Researcher: How does a small helical protein hold a surface that sets exposed tryptophans beside charges of both signs? Greasy side chains need burying, while each charge wants an opposite partner. The target is DNA damage-inducible protein DinB from Deinococci, possibly one domain of it, and the binder is an 80-residue minibinder.
Target sequence: MQIDLNDFYRRVKDTRAIVLNWLDTLPEGVFTREHPDFAFGSLCGIYSHIAKCYLVWVGNVGLGLPRPNLQVTSVAELREVFAQVDQVVQQALERFEGQDGPIHWTDASGEPCTFSRHWLILHPITHEFHHKGQALALARILGHPHPGNPDTDLVAP
Starting binder sequence: SASRAARRLARAILRRHALESPRQLYREIERLVASPNGSERDKAELIAVAEVLGLEYSPNGKFPPDDDAEDEFILLMASQ

Predicted complex (target, then binder):
């Protein structure tokens, strides 16, 4: 039995939509508020980093697309960036045809590197969920716990 | 761009100091520079790591790191 990576990424997108909608409900300034104990500073910084990880690993390493240049200061801008992320991931899923295999890449020093196609897709996804947990913790510390049912896991349907 | 050996050393230094982002690296360098008792070895090591990432310390606010430094950090910390 194989997991359908297209269906898996759909569930990832739907789960992220719940978080993005919640971020839109936060009072003015909370999205960008810095906290010294968080490696990426703010909710904006955390989610910008999530998006960048997709664009670097899937887009640049996987597909050879240019490195990202992200300037995110609002949830609206973040949504635009994730629309770009979704297009890049969709392109990779189509190109890889659901089969694993090597991707050969050359790092900044000129050294060859090899990554698996599946790893390049899965790593940004698990990384997103790792950082989602950090974002929820930061929001709680800032006085804005995620409302209602705390089910921020992968969407079931 | 930095050599293979320099990148490997930078990765090891980042792991030893438990630094997860260019922002944290920048703040730790600033802390060490401001401290009269700060480790000169740690200061020199972390500044060298910053150079590998393309991050330059500047009193004119070139810290925190820019977008390109985060890209390099992401790629550097891969477990290849």
């Amino acid at each position: 039995m194989q997991i359908d990576l297209n269906d898996f990424y759909r569930r990832v997108k739907d789960t992220r939509a719940i978080v993005l909608n919640w971020l839109d409900t936060l009072p003015e300034g909370v999205f960008t508020r810095e906290h010294p104990d968080f490696a990426f500073g703010s909710l904006c910084g955390i989610y910008s980093h999530i998006a960048k990880c997709y664009l670097v690993w899937v887009g640049n390493v996987g597909l050879g697309l240019p490195r990202p240049n992200l300037q995110v200061t609002s949830v609206a801008e973040l949504r635009e960036v994730f629309a770009q992320v979704d297009q890049v991931v969709q392109q990779a899923l189509e190109r890889f045809e659901g089969q694993d295999g090597p991707i050969h890449w050359t790092d900044a020093s000129g050294e060859p590197c090899t990554f698996s196609r599946h790893w390049l897709i899965l790593h940004p996804i698990t990384h997103e969920f790792h950082h989602k947990g950090q974002a929820l913790a930061l929001a709680r510390i800032l006085g804005h716990p995620h409302p209602g049912n705390p089910d921020t896991d992968l969407v079931a349907p | 761009s930095a050599s293979r050996a320099a990148r490997r050393l930078a990765r090891a230094i980042l792991r030893r100091h438990a630094l997860e982002s260019p922002r944290q690296l920048y703040r730790e360098i600033e802390r060490l520079v401001a401290s009269p008792n700060g480790s000169e070895r740690d200061k020199a090591e972390l500044i060298a790591v910053a150079e590998v990432l393309g991050l330059e310390y500047s009193p004119n606010g070139k810290f925190p790191p820019d977008d390109d430094a985060e890209d390099e950090f992401i790629l550097l910390m891969a477990s290849q």

Modeller: Everything I say about structure or binding is computed, and no experiment has yet checked it. In the starting model, the binder's helix 4 lies along the target's K52, V56 and W57. Helix 1 reaches the target's D107 and E111, and the loop before helix 2 meets its A39 and F40. This design is the first incumbent.

Researcher: Start with that loop. What do E20→L and S21→L do together?

Modeller: The double variant is a far poorer predicted binder, so the incumbent stays. In the incumbent, S21 hydrogen-bonds to the backbone of the target's A39 and rests against A39 and F40, while E20 only grazes them. With two leucines, the model no longer places the binder with confidence. A likely reason is that leucine cannot replace serine's hydrogen bond, though the pair doesn't show which mutation does the harm.

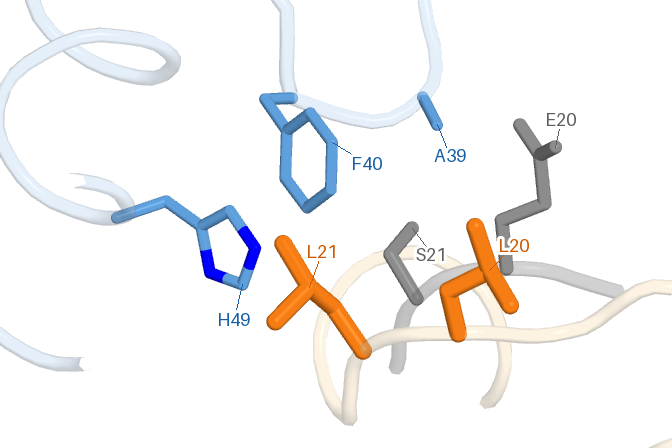
E20→L and S21→L near the target's A39, F40 and H49, with the old side chains gray, the new ones orange and the target blue. Throughout, dashed lines are the polar contacts of just the one model drawn; the text goes by what most predictions agree on, which may be fewer bonds.

Researcher: On helix 4, E70 hydrogen-bonds to the target's H49 and lies on K52. What about E70→D?

Modeller: Predicted affinity is essentially unchanged, and the incumbent stays. D70 keeps the hydrogen bond to H49 and touches both H49 and K52. Elsewhere, R4 gains a hydrogen bond to the backbone of the target's G110, while L75 loses contact with W57. Aspartate is shorter but carries the same charge, which probably explains the small effect.

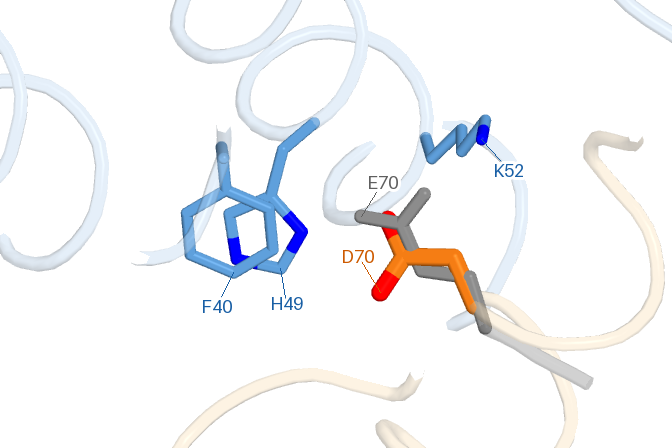
E70→D beside the target's F40, H49 and K52.

Researcher: Next, D67→T at the start of helix 4, with Q80→F at the C-terminus.

Modeller: This variant is predicted to bind about as well as the incumbent, which stays. D67 has a salt bridge with the target's K52 and touches N69. T67 loses the charge but still touches N69, and its own backbone now hydrogen-bonds to K52. F80 loses the contact Q80 had with the target's F115, so an added aromatic ring doesn't guarantee an aromatic contact.

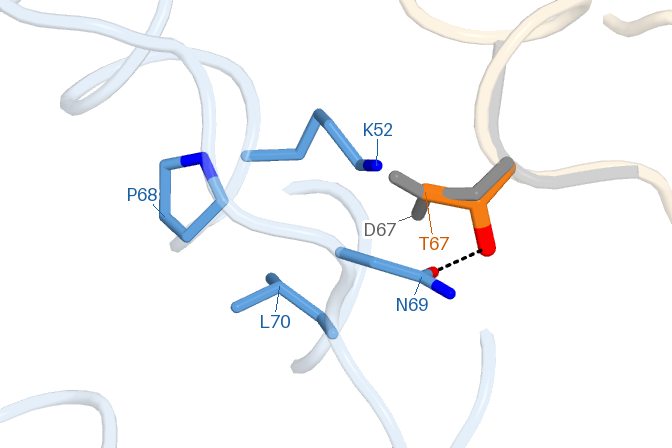
D67→T near the target's K52, P68, N69 and L70.

Researcher: Now V49→A in helix 3, which has no steady contact with the target, plus A78→G in helix 4, where A78 sits against W57.

Modeller: The modelled interaction gets stronger, and this variant becomes the incumbent. The contacts don't explain why: A49 still touches nothing on the target, and G78 only grazes W57, F115 and W119. The two mutations come together, so neither can take the credit.

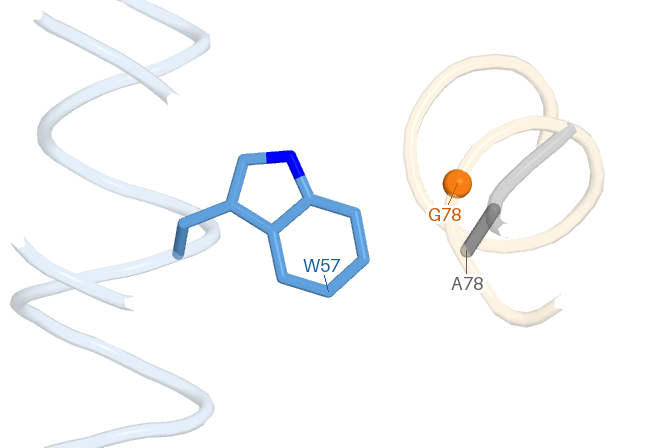
A78→G beside the target's W57.

Researcher: In this incumbent, D71 on helix 4 lies against the target's V56, R67 and P68. What does D71→V do?

Modeller: It is a better predicted binder and the new incumbent. V71 touches the same three residues, and D67 gains contact with K52. This mutation is alone, so the gain belongs to it. Valine probably suits the greasy V56 and P68 better than a charged side chain does.

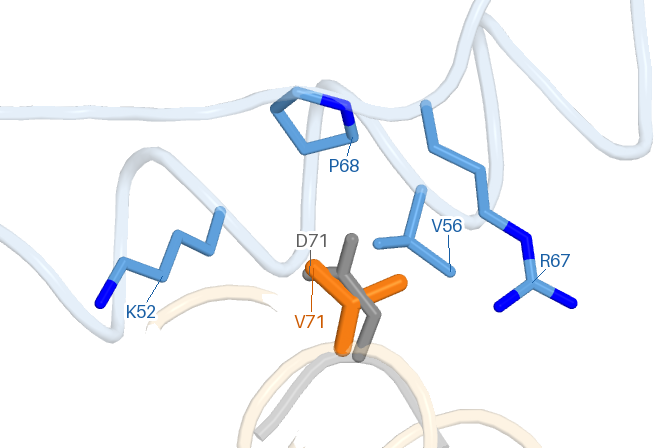
D71→V against the target's K52, V56, R67 and P68.

Researcher: And A2→P, in the N-terminal loop?

Modeller: Predicted affinity hardly moves, so the incumbent stays. Both A2 and P2 only brush the target's S109, which leaves little interaction to change.

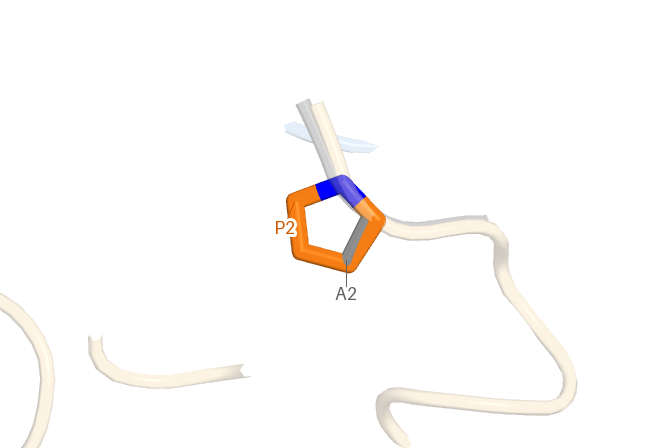
A2→P, with no target residue close enough to be drawn.

Researcher: Then A18→G, in a loop away from the target, with D67→N. D67 now has a salt bridge with K52, a hydrogen bond to the backbone of L70, and contact with N69.

Modeller: The predictions show no real difference, and the incumbent stays. N67 gives up the salt bridge but hydrogen-bonds to K52 and to the backbones of P68 and L70, still touching N69. Asparagine's polar side chain plausibly makes up for the lost charge. Position 18 has no steady contact either way.

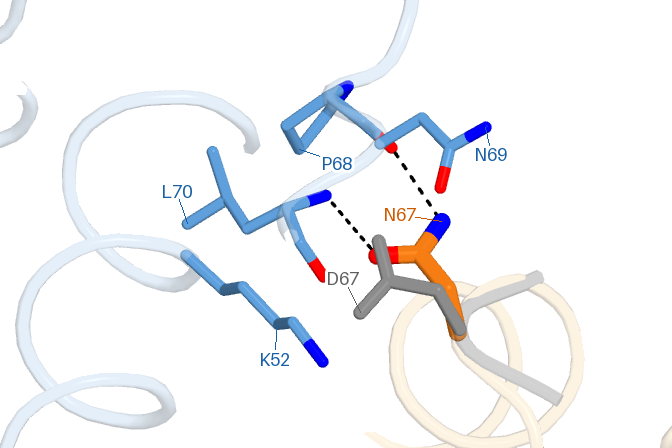
D67→N near the target's K52, P68, N69 and L70.

Researcher: What if three polar contacts change at once: R7→Q, R23→I and D67→S?

Modeller: This variant is predicted to bind worse, and the incumbent stays. R7 loses its salt bridge with the target's D107, though R4 picks one up. R23 loses a salt bridge with E34 and a hydrogen bond to the backbone of F38, and I23 merely grazes A39. S67 keeps only a hydrogen bond to N69. Fewer charge pairs probably weaken the interface, but the three effects can't be separated.

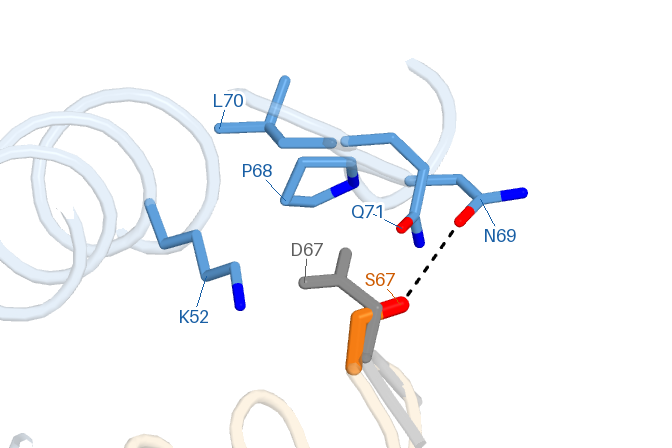
D67→S near the target's K52, P68, N69, L70 and Q71.

Researcher: D68 is next door but has no steady contact with the target. Does D68→N matter?

Modeller: Not noticeably: predicted affinity stays level, and so does the incumbent. N68 has no steady contact either, which fits the result.

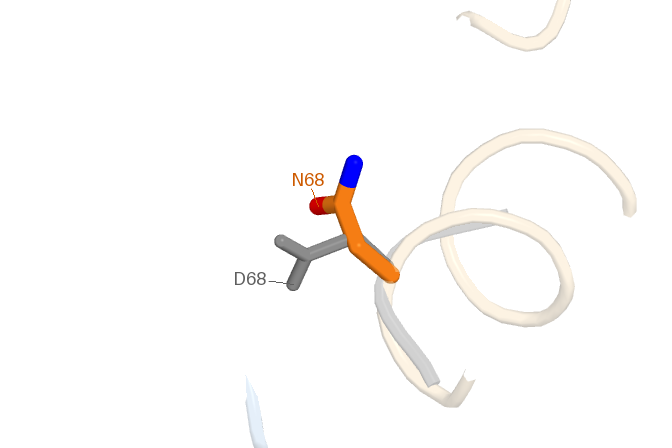
D68→N, with no target residue close enough to be drawn.

Researcher: Now S21→D, D67→H and E72→K together. E72 has a salt bridge with the target's R67.

Modeller: The modelled interaction gets far weaker, and the incumbent stays. D21 still touches A39 and F40, but hydrogen-bonds to the backbone of F40 instead of A39. H67 loses all steady contact, and K72 only grazes R67. R23 also loses its contacts with F38 and G41, while the backbone of A2 gains a hydrogen bond to S109. Like charges at K72 and R67 probably contribute, but the share of each mutation is unknown.

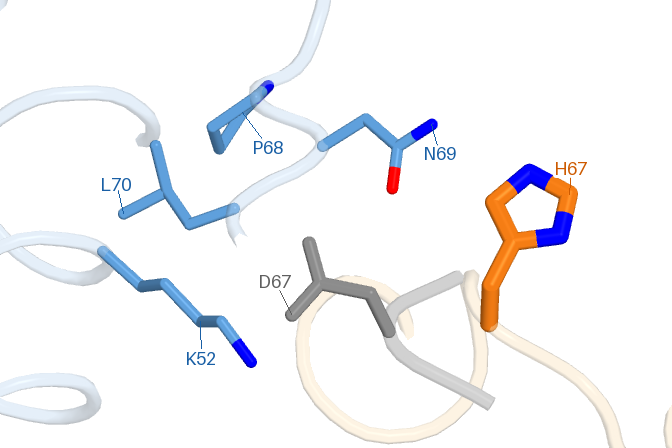
D67→H near the target's K52, P68, N69 and L70.

Researcher: Try R7→H, E70→D and L75→V. L75 sits among the target's V56, W57 and W105.

Modeller: It is a much poorer predicted binder, and the incumbent stays. H7 swaps the salt bridge with D107 for contact with A108 and S109. D70 keeps its hydrogen bond to H49 and its salt bridge with K52. V75 still touches W105, and now R67, but loses V56 and W57. The smaller valine probably fills the greasy patch less well, though the three mutations remain tangled.

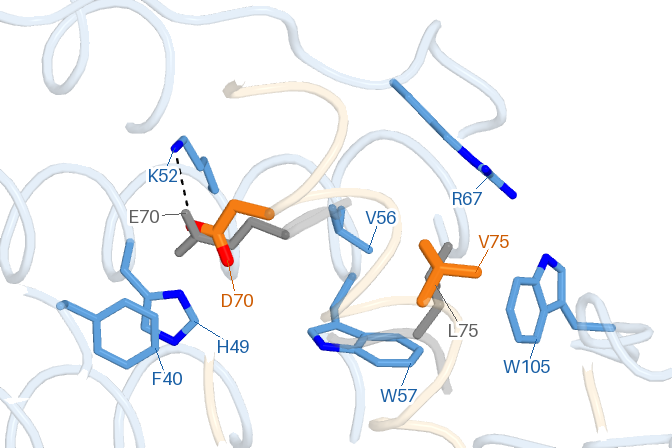
E70→D and L75→V near the target's F40, H49, K52, V56, W57, R67 and W105.

Researcher: What about A44→S in helix 3, which has no steady contact with the target?

Modeller: Predicted affinity is about the same, and the incumbent stays. S44 makes no steady contact either, so the added hydroxyl has no partner on the target.

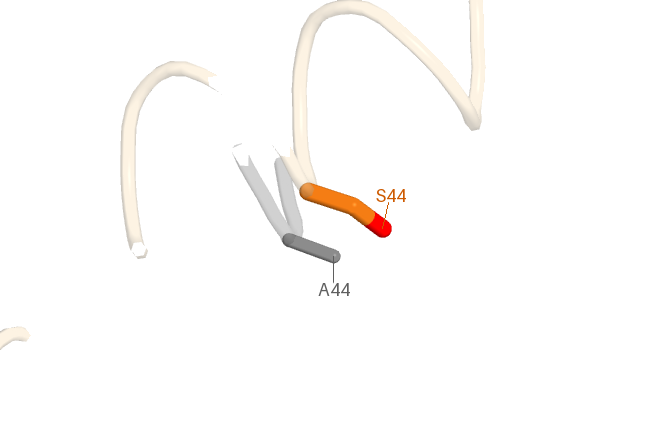
A44→S, with no target residue close enough to be drawn.

Researcher: Suppose V71→D restores the aspartate, alongside Q24→H in helix 2.

Modeller: Predicted affinity decreases, and the incumbent stays. D71 forms salt bridges with the target's K52 and R67 but loses P68, and D67 loses contact with K52. H24 keeps A39, adds F38 and hydrogen-bonds to the backbone of A39. More polar contacts don't bring a better prediction here. That agrees with the earlier gain from valine, although Q24→H may also contribute.

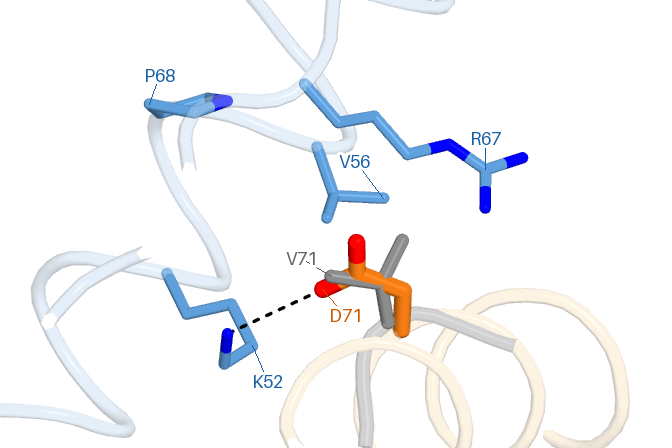
V71→D near the target's K52, V56, R67 and P68.

Researcher: Could aromatic rings replace two charges, with R23→Y and E72→Y?

Modeller: The pair is predicted to bind worse, and the incumbent stays. Y23 just grazes E34 and A39, without R23's salt bridge to E34, and Y72 only skims R67. Tyrosine is neutral, so it probably can't replace either charge pair. Which loss matters more is unclear.

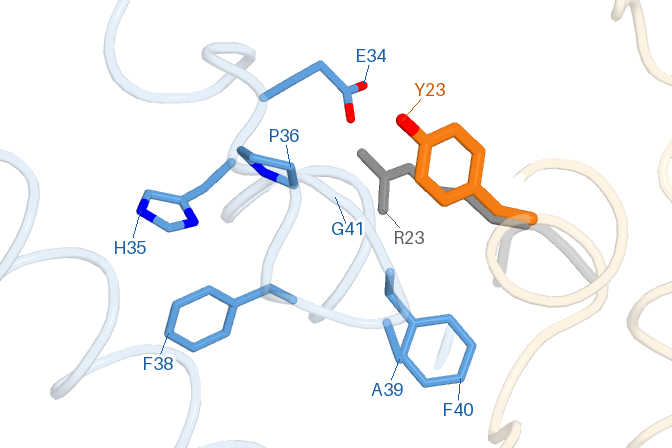
R23→Y near the target's E34, H35, P36, F38, A39, F40 and G41.

Researcher: Back to the loop, with S21→N alone.

Modeller: The change is predicted to be neutral, and the incumbent stays. N21 keeps the hydrogen bond to the backbone of A39 and its contact with F40. E20 gains contact with both residues, while R23 loses F38 and G41, and E70 loses F40. Asparagine, also small and polar, seems tolerated.

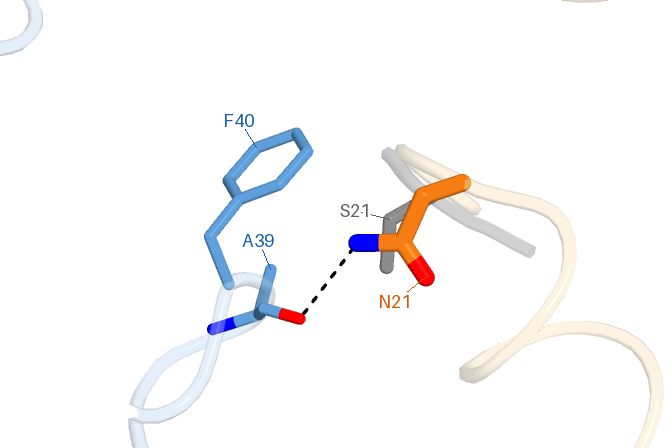
S21→N beside the target's A39 and F40.

Researcher: Finally, S1→G, E45→D and D67→N. S1 hydrogen-bonds to the backbone of the target's A108, while E45 has no steady contact.

Modeller: This variant is a better predicted binder and becomes the incumbent. G1 loses contact with A108, and D45 touches nothing on the target. N67 hydrogen-bonds to K52 and to the backbones of P68 and L70. The contacts don't explain the gain, and D67→N made no clear difference when paired with A18→G, so the credit stays shared.

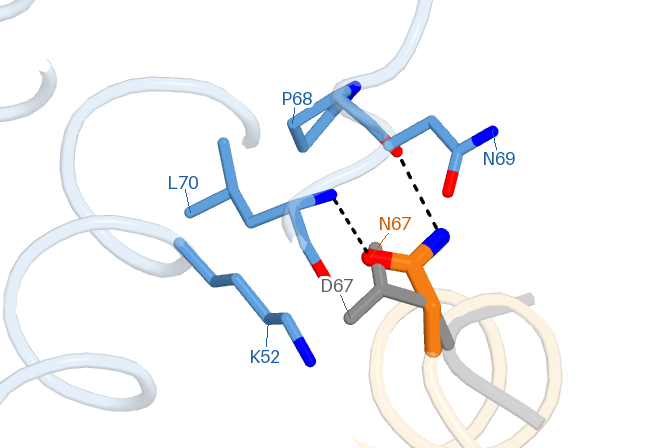
D67→N near the target's K52, P68, N69 and L70.

Researcher: So which design ends up best?

Modeller: That last variant, predicted to bind far better than the start. It carries S1→G, E45→D, V49→A, D67→N, D71→V and A78→G.
Final binder sequence: GASRAARRLARAILRRHALESPRQLYREIERLVASPNGSERDKADLIAAAEVLGLEYSPNGKFPPDNDAEVEFILLMGSQ

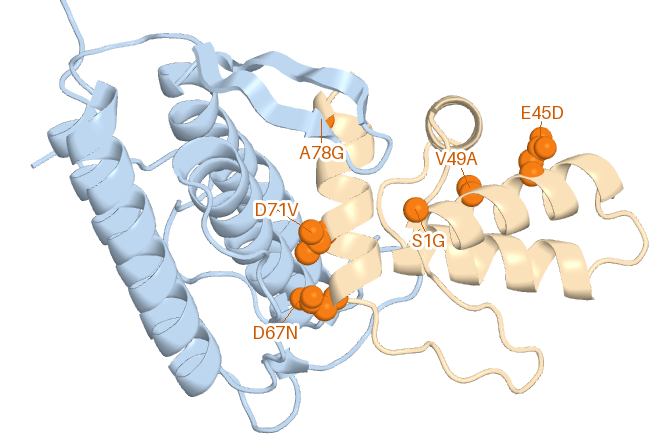
The whole final complex, with the target pale blue, the binder pale orange and the side chains changed from the start as orange spheres.

Researcher: What does this target want from a binder?

Modeller: The predictions favor a greasy stripe on helix 4, edged with matched charges. I74 and L75 cover the target's V56 and W57. I74 is never varied, and shortening L75 appears only in a much weaker combination. Position 71 has the clearest lesson: valine beats aspartate beside V56 and P68.

Around that stripe, keep an acid at 70 for H49 and K52; aspartate alone does as well as glutamate. Keep E72 opposite R67, R23 opposite E34 and R7 opposite D107, though their replacements were tested only in combinations. Position 67 accepts aspartate or asparagine, and threonine in one neutral pair. At 21, a small polar side chain suits the backbone of A39: serine and asparagine score alike, while leucine and aspartate appear only in much weaker combinations.

Avoid placing a positive charge against R67, or trading charge pairs for neutral side chains at several positions at once. Don't expect much from swaps at positions that barely meet the target, such as 2, 44 and 68. The gains that came with A78→G and S1→G still lack a contact-based explanation, so testing those mutations singly would teach the most.